Editing an antibody against an integron gene cassette protein

The target is an integron gene cassette protein from Actinomycetes: MTSDTRLADCLRDHAAGGYPVTHVVESVCDCGGREFRVAVDDTEGWAERFCVACESITAIADSAEHWDDAEPGECECPCGGATFAAAVGFALHADGEVGWVSLGLRCLTDDTVGVYTDWKIDYLPSRHLLDRA

The starting antibody Fv, with VH and VL each numbered sequentially: VH: DVQLQESGPSLVKPSQTLSLTCSVTGDSITRRSWSWIRKFPGNRLEYMGYVNNTGLSNYNPSLKSRISITRDTSKNQYYLDLNSVTTEDTATYYCANVLGAYWGQGTLVTVSA VL: DIVLTQSPATLSVTPGNSVSLSCRASQSVRNSLHWYQQKSHESPRLLIKYASELLSGIPSRFSGSGSGTDFTLSINSVETEDFGMYFCQQFTLRSFTFGGGTKLEIK

Computed backbone of the complex, before any changes:
């Protein structure tokens, strides 16, 4: 299994709402693609990915439940690159439910990694979000 | 081999709802995102919106108050509903995937009293 | 909103000559600019995606270039089947617009 160590480390170093990120899940399209264009709405805690290979458009984490409320913008690396490897960092409560979601991207042009957005999950149940990176 | 075919009325009266169906063969509609595009008299194209591979839709802001794009995965079809039409909605309507690699033949819809 | 301005509106050319069609975006769309051909009474046909990627089955006399705000579709040695409308289109995930088109016609 190949994993994106730099991206995972970037997410684990991120203090998601003051809580440690304990689980990192790479974004993988159902077609197997790992190369994405990404849009986020920082004010609403919202993200979507567009698979470059099959062009599927997929809501990340709980973003499907807020689809119509979002005003997203497409992510761009400081270098101008707009295609990314993606991973989601999860900060869990003691009961194993998700408390925070963080979106990490690695620019496929210059390999710059960063956390592009994060948001709180304040409802239950939320453990299923681990399957929605 | 993916194929798309529009169906629906060719004549709609003002204030009614325009309802069109796109039938997709050769692939499951859950594998792609699917769009509606229209061409006005005078050769102007307008992208109306899409439904994604999980059933969520995004619309052209100019149409957002009166458009709905939905799907039925059991029939492998997706739909356009455009409410409160006027003569300005007279156009040829196309279904296509978001990539624009596959298009239907188009169907002319005339809005007239 | 991103506006795509195509020029010229009409381009008259003698078959065998080469032409360039312009598409200018009101703000950067990076490489997310696509070119379509539409002949009379036909559906649009995608020629080029992502500014410069020629679709399978499209003749090599077609090419695309540009990034950011300025894009060009080139047709080397125009053939009679090339006459018709040409549209650029941008798709930035939540924003999608077409240009107004360029009519390519016989001189």
């Amino acid at each position: 299994m190949t994993s994106d160590t730099r991206l995972a480390d970037c997410l684990r170093d991120h203090a998601a709402g003051g809580y440690p990120v304990t689980h990192v899940v790479e974004s993988v399209c159902d077609c197997g693609g790992r190369e994405f264009r990404v849009a986020v709405d920082d004010t609403e805690g919202w993200a979507e990915r567009f698979c470059v290979a099959c062009e599927s458009i997929t809501a990340i984490a709980d973003s499907a439940e807020h689809w119509d409320d979002a005003e997203p913008g497409e992510c761009e690396c400081p270098c101008g690159g707009a295609t990314f490897a993606a991973a989601v960092g999860f900060a869990l409560h003691a009961d194993g439910e998700v408390g925070w979601v963080s979106l990490g991207l690695r620019c496929l042009t210059d390999d710059t990694v960063g956390v592009y957005t994060d948001w709180k999950i304040d409802y239950l149940p939320s453990r299923h979000l681990l399957d929605r990176a | 081999d993916v194929q798309l075919q529009e169906s629906g009325p060719s004549l709609v009266k003002p204030s009614q709802t325009l309802s069109l169906t796109c039938s997709v063969t050769g692939d499951s509609i859950t594998r792609r995102s699917w769009s509606w595009i229209r061409k006005f008299p005078g050769n102007r194209l307008e992208y109306m919106g899409y439904v994604n591979n999980t059933g969520l839709s995004n619309y052209n802001p100019s149409l957002k108050s009166r458009i709905s794009i939905t799907r039925d995965t059991s029939k492998n079809q997706y739909y356009l509903d455009l409410n409160s039409v006027t003569t300005e909605d007279t156009a040829t309507y196309y279904c296509a995937n978001v990539l624009g690699a596959y298009w239907g033949q188009g169907t002319l819809v005339t809005v007239s009293a | 909103d991103i506006v795509l301005t195509q020029s010229p509106a009409t381009l008259s050319v003698t078959p065998g000559n080469s032409v360039s069609l312009s598409c200018r975006a009101s703000q950067s769309v990076r490489n997310s600019l696509h070119w379509y051909q539409q002949k009379s009474h036909e559906s649009p046909r995608l020629l080029i995606k992502y500014a410069s990627e020629l679709l399978s089955g499209i003749p090599s006399r077609f090419s695309g270039s540009g990034s950011g705000t300025d894009f060009t579709l080139s047709i080397n040695s125009v053939e009679t089947e090339d006459f018709g409308m040409y549209f650029c289109q941008q798709f930035t995930l939540r924003s999608f617009t077409f240009g107004g088109g360029t009519k390519l016609e016989i001189k």

Every structure and binding outcome here is a computed prediction, with no experimental affinity measurement behind it.

Should VH N52Q and VH N58H be adopted, the target is predicted to be held far more weakly. In the parent, the best design so far, VH N52 in CDR-H2 rests against target I57 and hydrogen-bonds to its backbone, while VH N58 only grazes target W67. The candidate cannot be placed reliably on the target, so neither edit can be singled out. The parent stays.

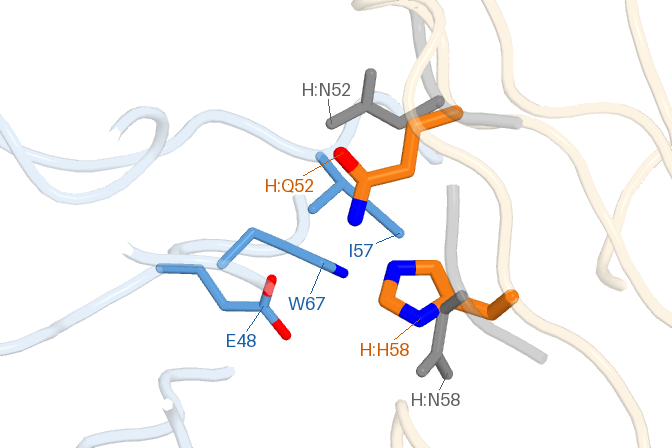
VH N52Q and N58H with target E48, I57 and W67; in the close-ups, old side chains are gray, new ones orange and target residues blue. These views use one predicted model apiece and draw its polar contacts as dashes; the discussion ignores those that don't recur across predictions.

If VH N53S and VL T92L are introduced, the predicted verdict is severe impairment. VH N53 lies against target S56 and bonds to the I57 backbone, and VL T92 in CDR-L3 brushes target R37 and E74. Serine may be too short for that bond, or leucine too bulky, but the candidate has no dependable binding geometry to check.

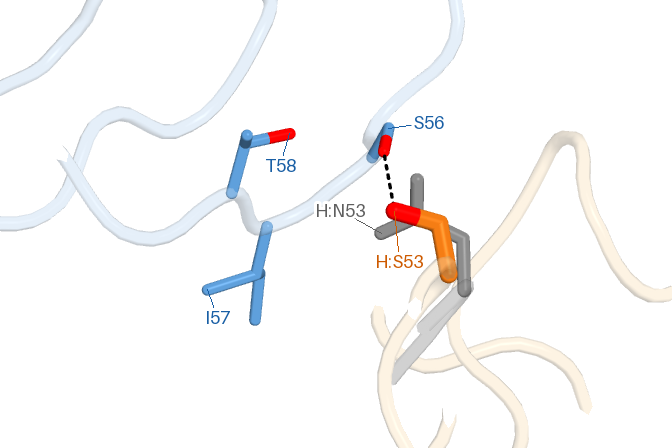
VH N53S with target S56, I57 and T58.

Introduced into the binder, VH V98S and VL L93S give a lower predicted affinity. VH V98 loses only a faint contact with target E55. VL L93, however, covers target R37, V38, F50 and E74, and serine keeps only a backbone hydrogen bond to E74. The bond from the VL F91 backbone to R37 also goes. A small polar residue probably leaves this partly hydrophobic patch bare.

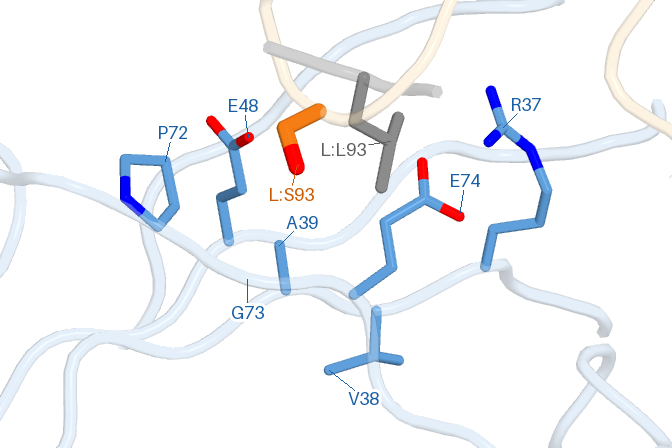
VL L93S with target R37, V38, A39, E48 and P72 through E74.

With VH N52P and VL F91P, the modelled hold on the target is far weaker. The original residues bond to target I57 and R37 respectively, and VL F91 also leans on target F50. Proline stiffens a loop and cannot donate a hydrogen bond, which may explain why no clear complex emerges.

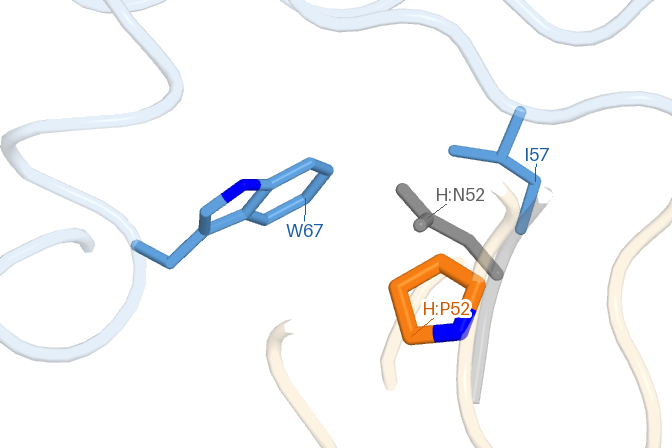
VH N52P with target I57 and W67.

If VH S33Y and VL T92F go in, binding is expected to suffer badly. Both small residues sit just within reach of the target, VH S33 of CDR-H1 beside E55, S56 and I57. With rings in their place, the binding position becomes uncertain. A light contact need not mean there is room to spare.

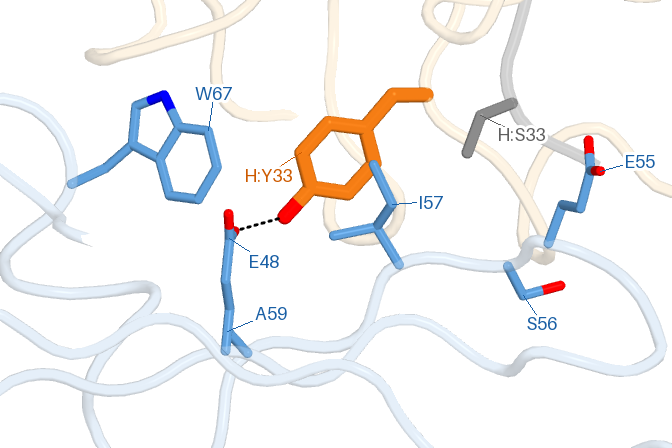
VH S33Y with target E48, E55, S56, I57, A59 and W67.

Together, VH Y50F and VL F91Y reduce the predicted affinity. VH F50 keeps its contact with target I57 and adds W67. VL Y91, though, only skims target R37, F50 and I57, and its backbone bond to R37 is gone. The added hydroxyl may unseat the ring, a cost that small gains elsewhere apparently fail to cover.

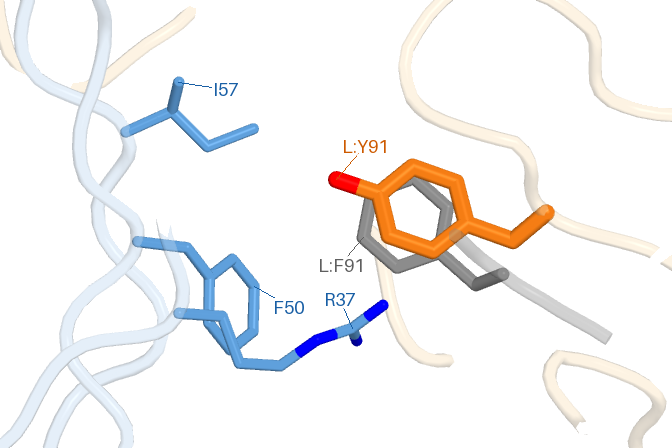
VL F91Y with target R37, F50 and I57.

Should VH R31N and VH L99N be adopted, a much weaker hold is predicted. VH R31 hardly meets target S56, while VH L99 in CDR-H3 lies against target E55. Losing a positive charge and a hydrophobic side chain near this acidic residue could both matter, but the modelled complex is too uncertain to tell.

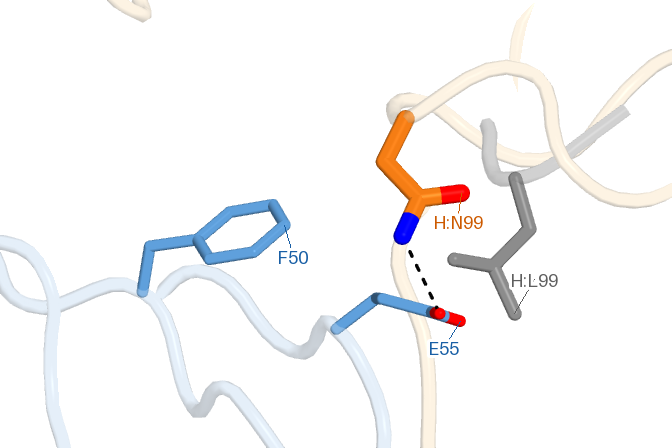
VH L99N with target F50 and E55.

If VH S33A and VH T54E are introduced, the predicted verdict is a large improvement. Alanine settles against target I57, which serine only brushed. VH T54 had no stable contact, whereas glutamate reaches target T58 and hydrogen-bonds to the A59 backbone. Salt bridges also appear from VL R30 to target E74 and from VL K49 to target E55, though VL R94 loses its bond to the target W67 backbone. A snug methyl group and a longer hydrogen-bond acceptor both seem to suit this target strand, and their shares cannot be separated. This candidate becomes the parent.

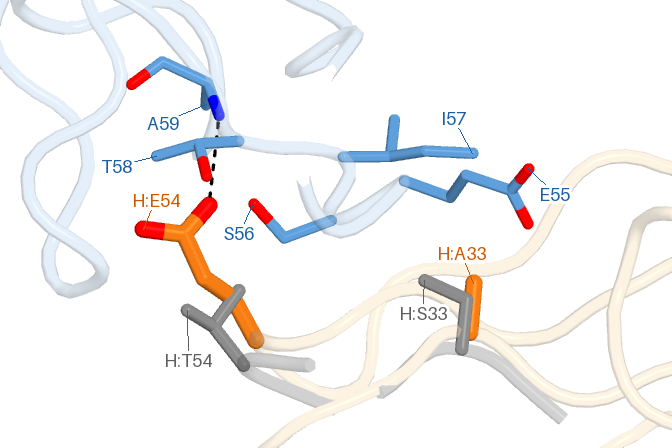
VH S33A and T54E with target E55 through A59.

Added to this parent, VH L56N and VL Y50F lower the computed affinity. VH L56 spans A64 and W67 on a target helix, and asparagine keeps only W67. VL Y50 in CDR-L2 gives up the hydroxyl that bonds to target R37. New hydrogen bonds form elsewhere, but the recently gained salt bridges and the VL F91 bond vanish. Each edit plausibly removes chemistry its site uses, and neither is kept.

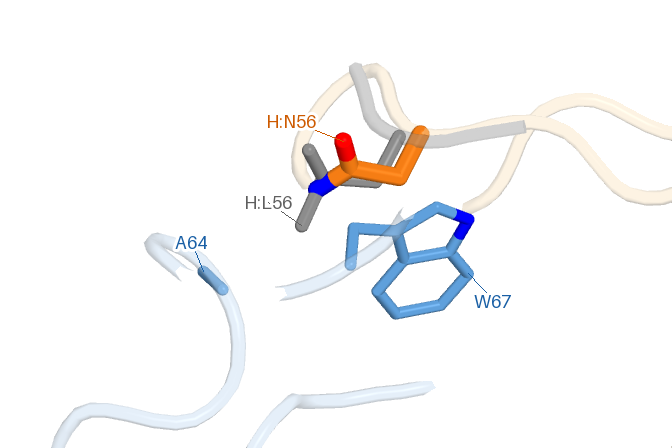
VH L56N with target A64 and W67.

With VH L99T and VL R94L, the target is expected to be held far more weakly. VH T99 actually adds contact with target F50 and a hydrogen bond to E55. VL R94 lies along target A39, W46, E48 and P72 and pairs its charge with E48, while leucine retains only A39 and P72. That loss, along with the bridge from VL K49 to E55, may outweigh the gains.

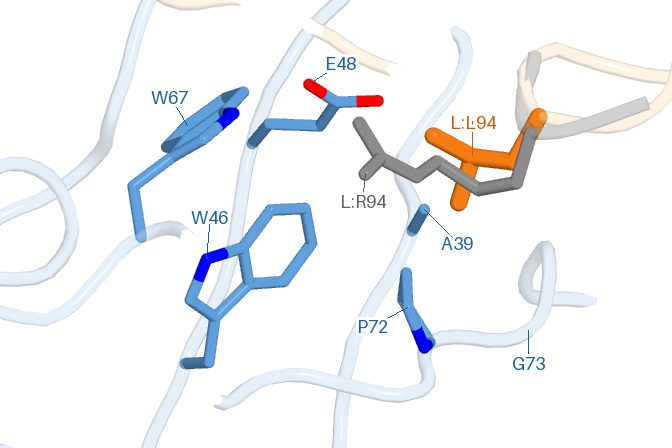
VL R94L with target A39, W46, E48, W67, P72 and G73.

If VH A33Y and VL T92Y are made, the computed verdict is heavy impairment. Tyrosines replace the alanine against target I57 and the threonine near target R37 and E74, and the antibody again finds no convincing placement. Crowding is a likely cause, at either site or both.

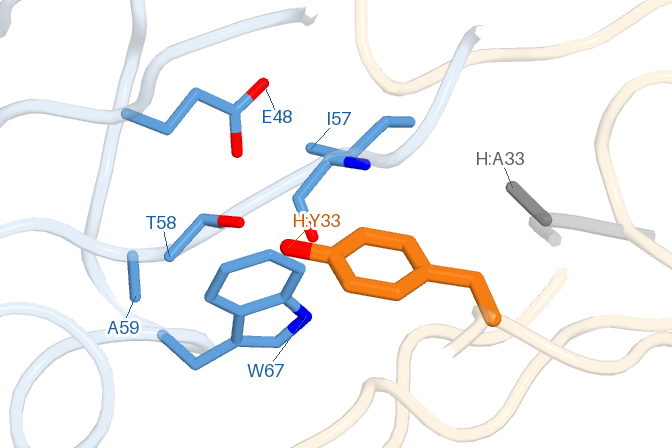
VH A33Y with target E48, I57, T58, A59 and W67.

Introduced together, VH L99M and VL L93R sharply cut the predicted affinity. Methionine keeps target E55 and adds F50. Arginine, like serine before it, trades the broad contact of VL L93 for a backbone bond to target E74. Target R37 also loses its hydrogen bonds with VL S32, Y50 and F91, perhaps because another positive charge is unwelcome beside it.

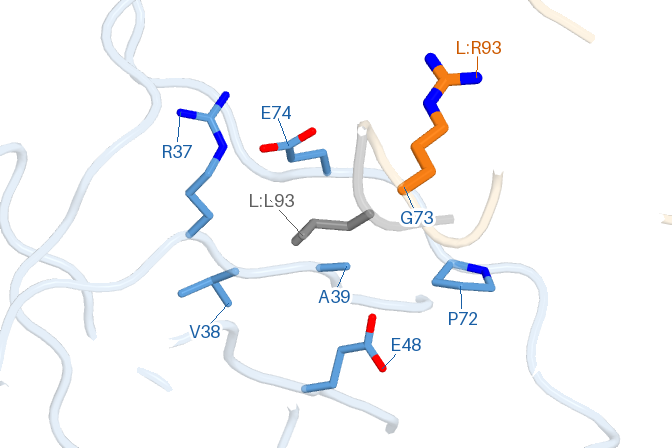
VL L93R with target R37, V38, A39, E48 and P72 through E74.

Should VL R30K and VL F91I be adopted, the predicted grip loosens greatly. VL R30 in CDR-L1 bridges to both E74 and E76 on a target loop and touches A82, while lysine holds only E76. VL I91 makes no lasting contact, giving up target R37 and F50. Arginine's broad charged tip and phenylalanine's flat ring probably fit better than these substitutes.

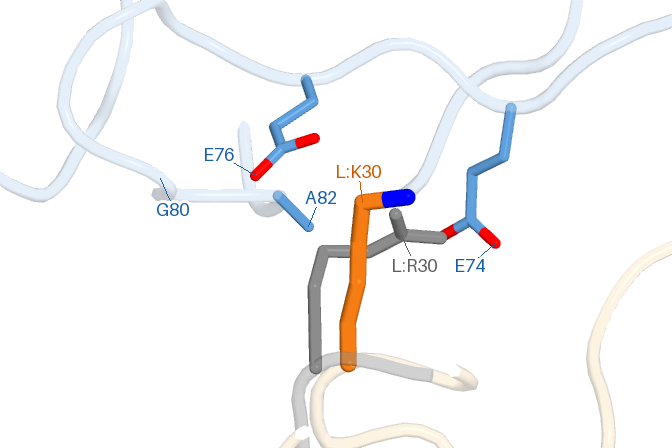
VL R30K with target E74, E76, G80 and A82.

If VL R30W and VL F91L are introduced, impairment is the predicted verdict. Tryptophan spreads over target R37, E74, E76 and A82 and hydrogen-bonds to E76 and the G80 backbone, but cannot form salt bridges. VL L91 is only loosely near target R37 and F50 and loses the backbone bond. The wider coverage seems not to repay these losses.

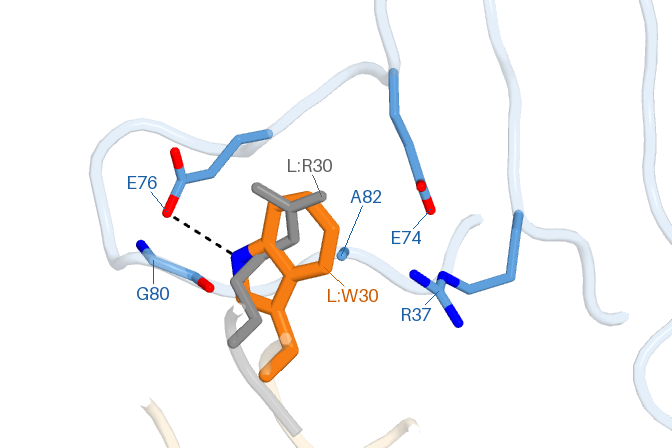
VL R30W with target R37, E74, E76, G80 and A82.

Placed in the binder, VH A33W and VH S57Y give a far lower modelled affinity. VH A33 sits against target I57, and VH S57 bonds through its backbone to target W67. No trustworthy complex results. Every candidate with a ring at VH 33 has ended this way, which suggests a tight space, although each carries another bulky edit.

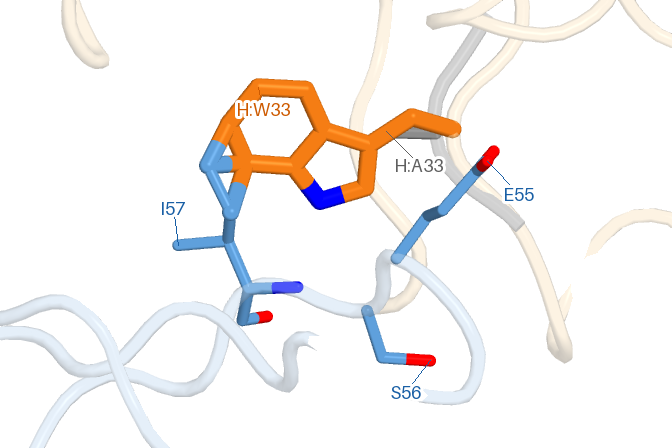
VH A33W with target E55, S56 and I57.

With VH S57V and VH L99S, the target is predicted to be held more weakly. Valine preserves the backbone bond to target W67, and serine still touches target E55 and adds a hydrogen bond. The local contacts do not explain the decline, though VL K49 loses its bridge to E55 and VL R94 sits less closely against target E48.

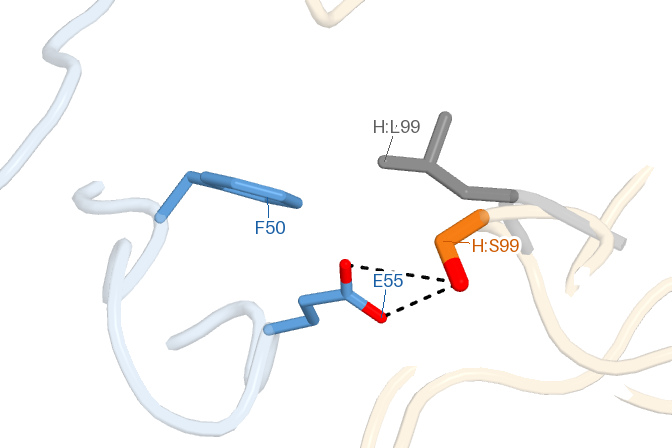
VH L99S with target F50 and E55.

If VH N52Q and VL L93F are introduced, the predicted verdict is improvement. In this parent VH N52 touches target I57 without bonding to it; the longer glutamine restores the bond to that backbone and reaches W67. Phenylalanine keeps everything VL L93 touched and adds target A39, E48 and R49, so a broad ring appears to suit these strands. VL Y50 loses its bond to target R37, and VL R94 draws away from target W46 and E48. Both edits are kept, with the credit undivided. VH N52Q also appeared in the very first candidate, so its partner edit or the surrounding sequence evidently matters.

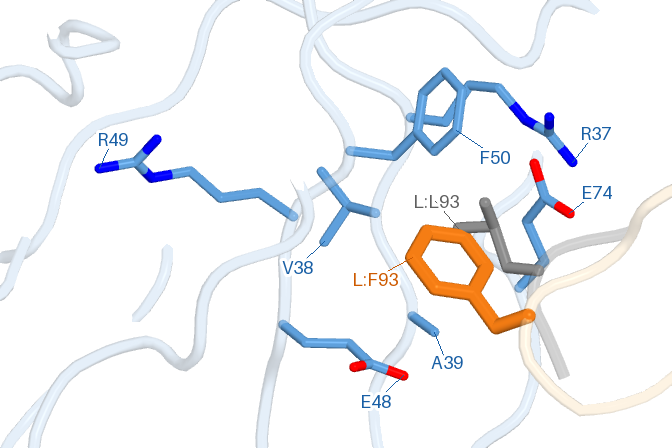
VL L93F with target R37, V38, A39, E48, R49, F50 and E74.

The best design carries VH S33A, N52Q and T54E with VL L93F, and is predicted to bind far better than the start, with a confidently modelled interface: VH: DVQLQESGPSLVKPSQTLSLTCSVTGDSITRRAWSWIRKFPGNRLEYMGYVQNEGLSNYNPSLKSRISITRDTSKNQYYLDLNSVTTEDTATYYCANVLGAYWGQGTLVTVSA VL: DIVLTQSPATLSVTPGNSVSLSCRASQSVRNSLHWYQQKSHESPRLLIKYASELLSGIPSRFSGSGSGTDFTLSINSVETEDFGMYFCQQFTFRSFTFGGGTKLEIK

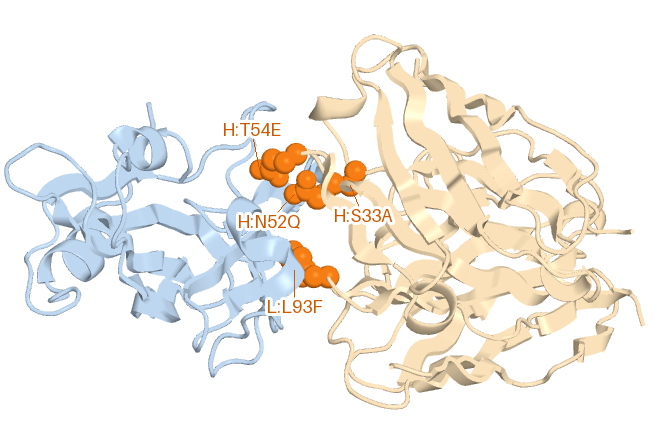
The whole final complex, with the target pale blue, the binder pale orange and side chains that differ from the start as orange spheres.

Since edits always came in pairs, preferences at single positions remain inferences. Along the target strand from E55 to A59, the predictions favor a small residue at VH 33 and polar side chains that reach the target backbone, as VH Q52, N53 and E54 do. They favor leucine at VH 56 against target A64 and W67, and no candidate that replaces VH L99, beside target F50 and E55, comes out ahead.

On the VL side, the predictions favor phenylalanine at 91 and 93, covering the surface around target R37 and F50, and arginine at 30, facing acidic target E76. Arginine at VL 94 also looks worth keeping, although in the final model it bonds to the target A70 backbone and no longer pairs with E48. They disfavor bulk at VH 33 and VL 92, prolines at the contacting positions tried, polar or charged residues at VL 93, and edits that cost target R37 its bond to the VL F91 backbone.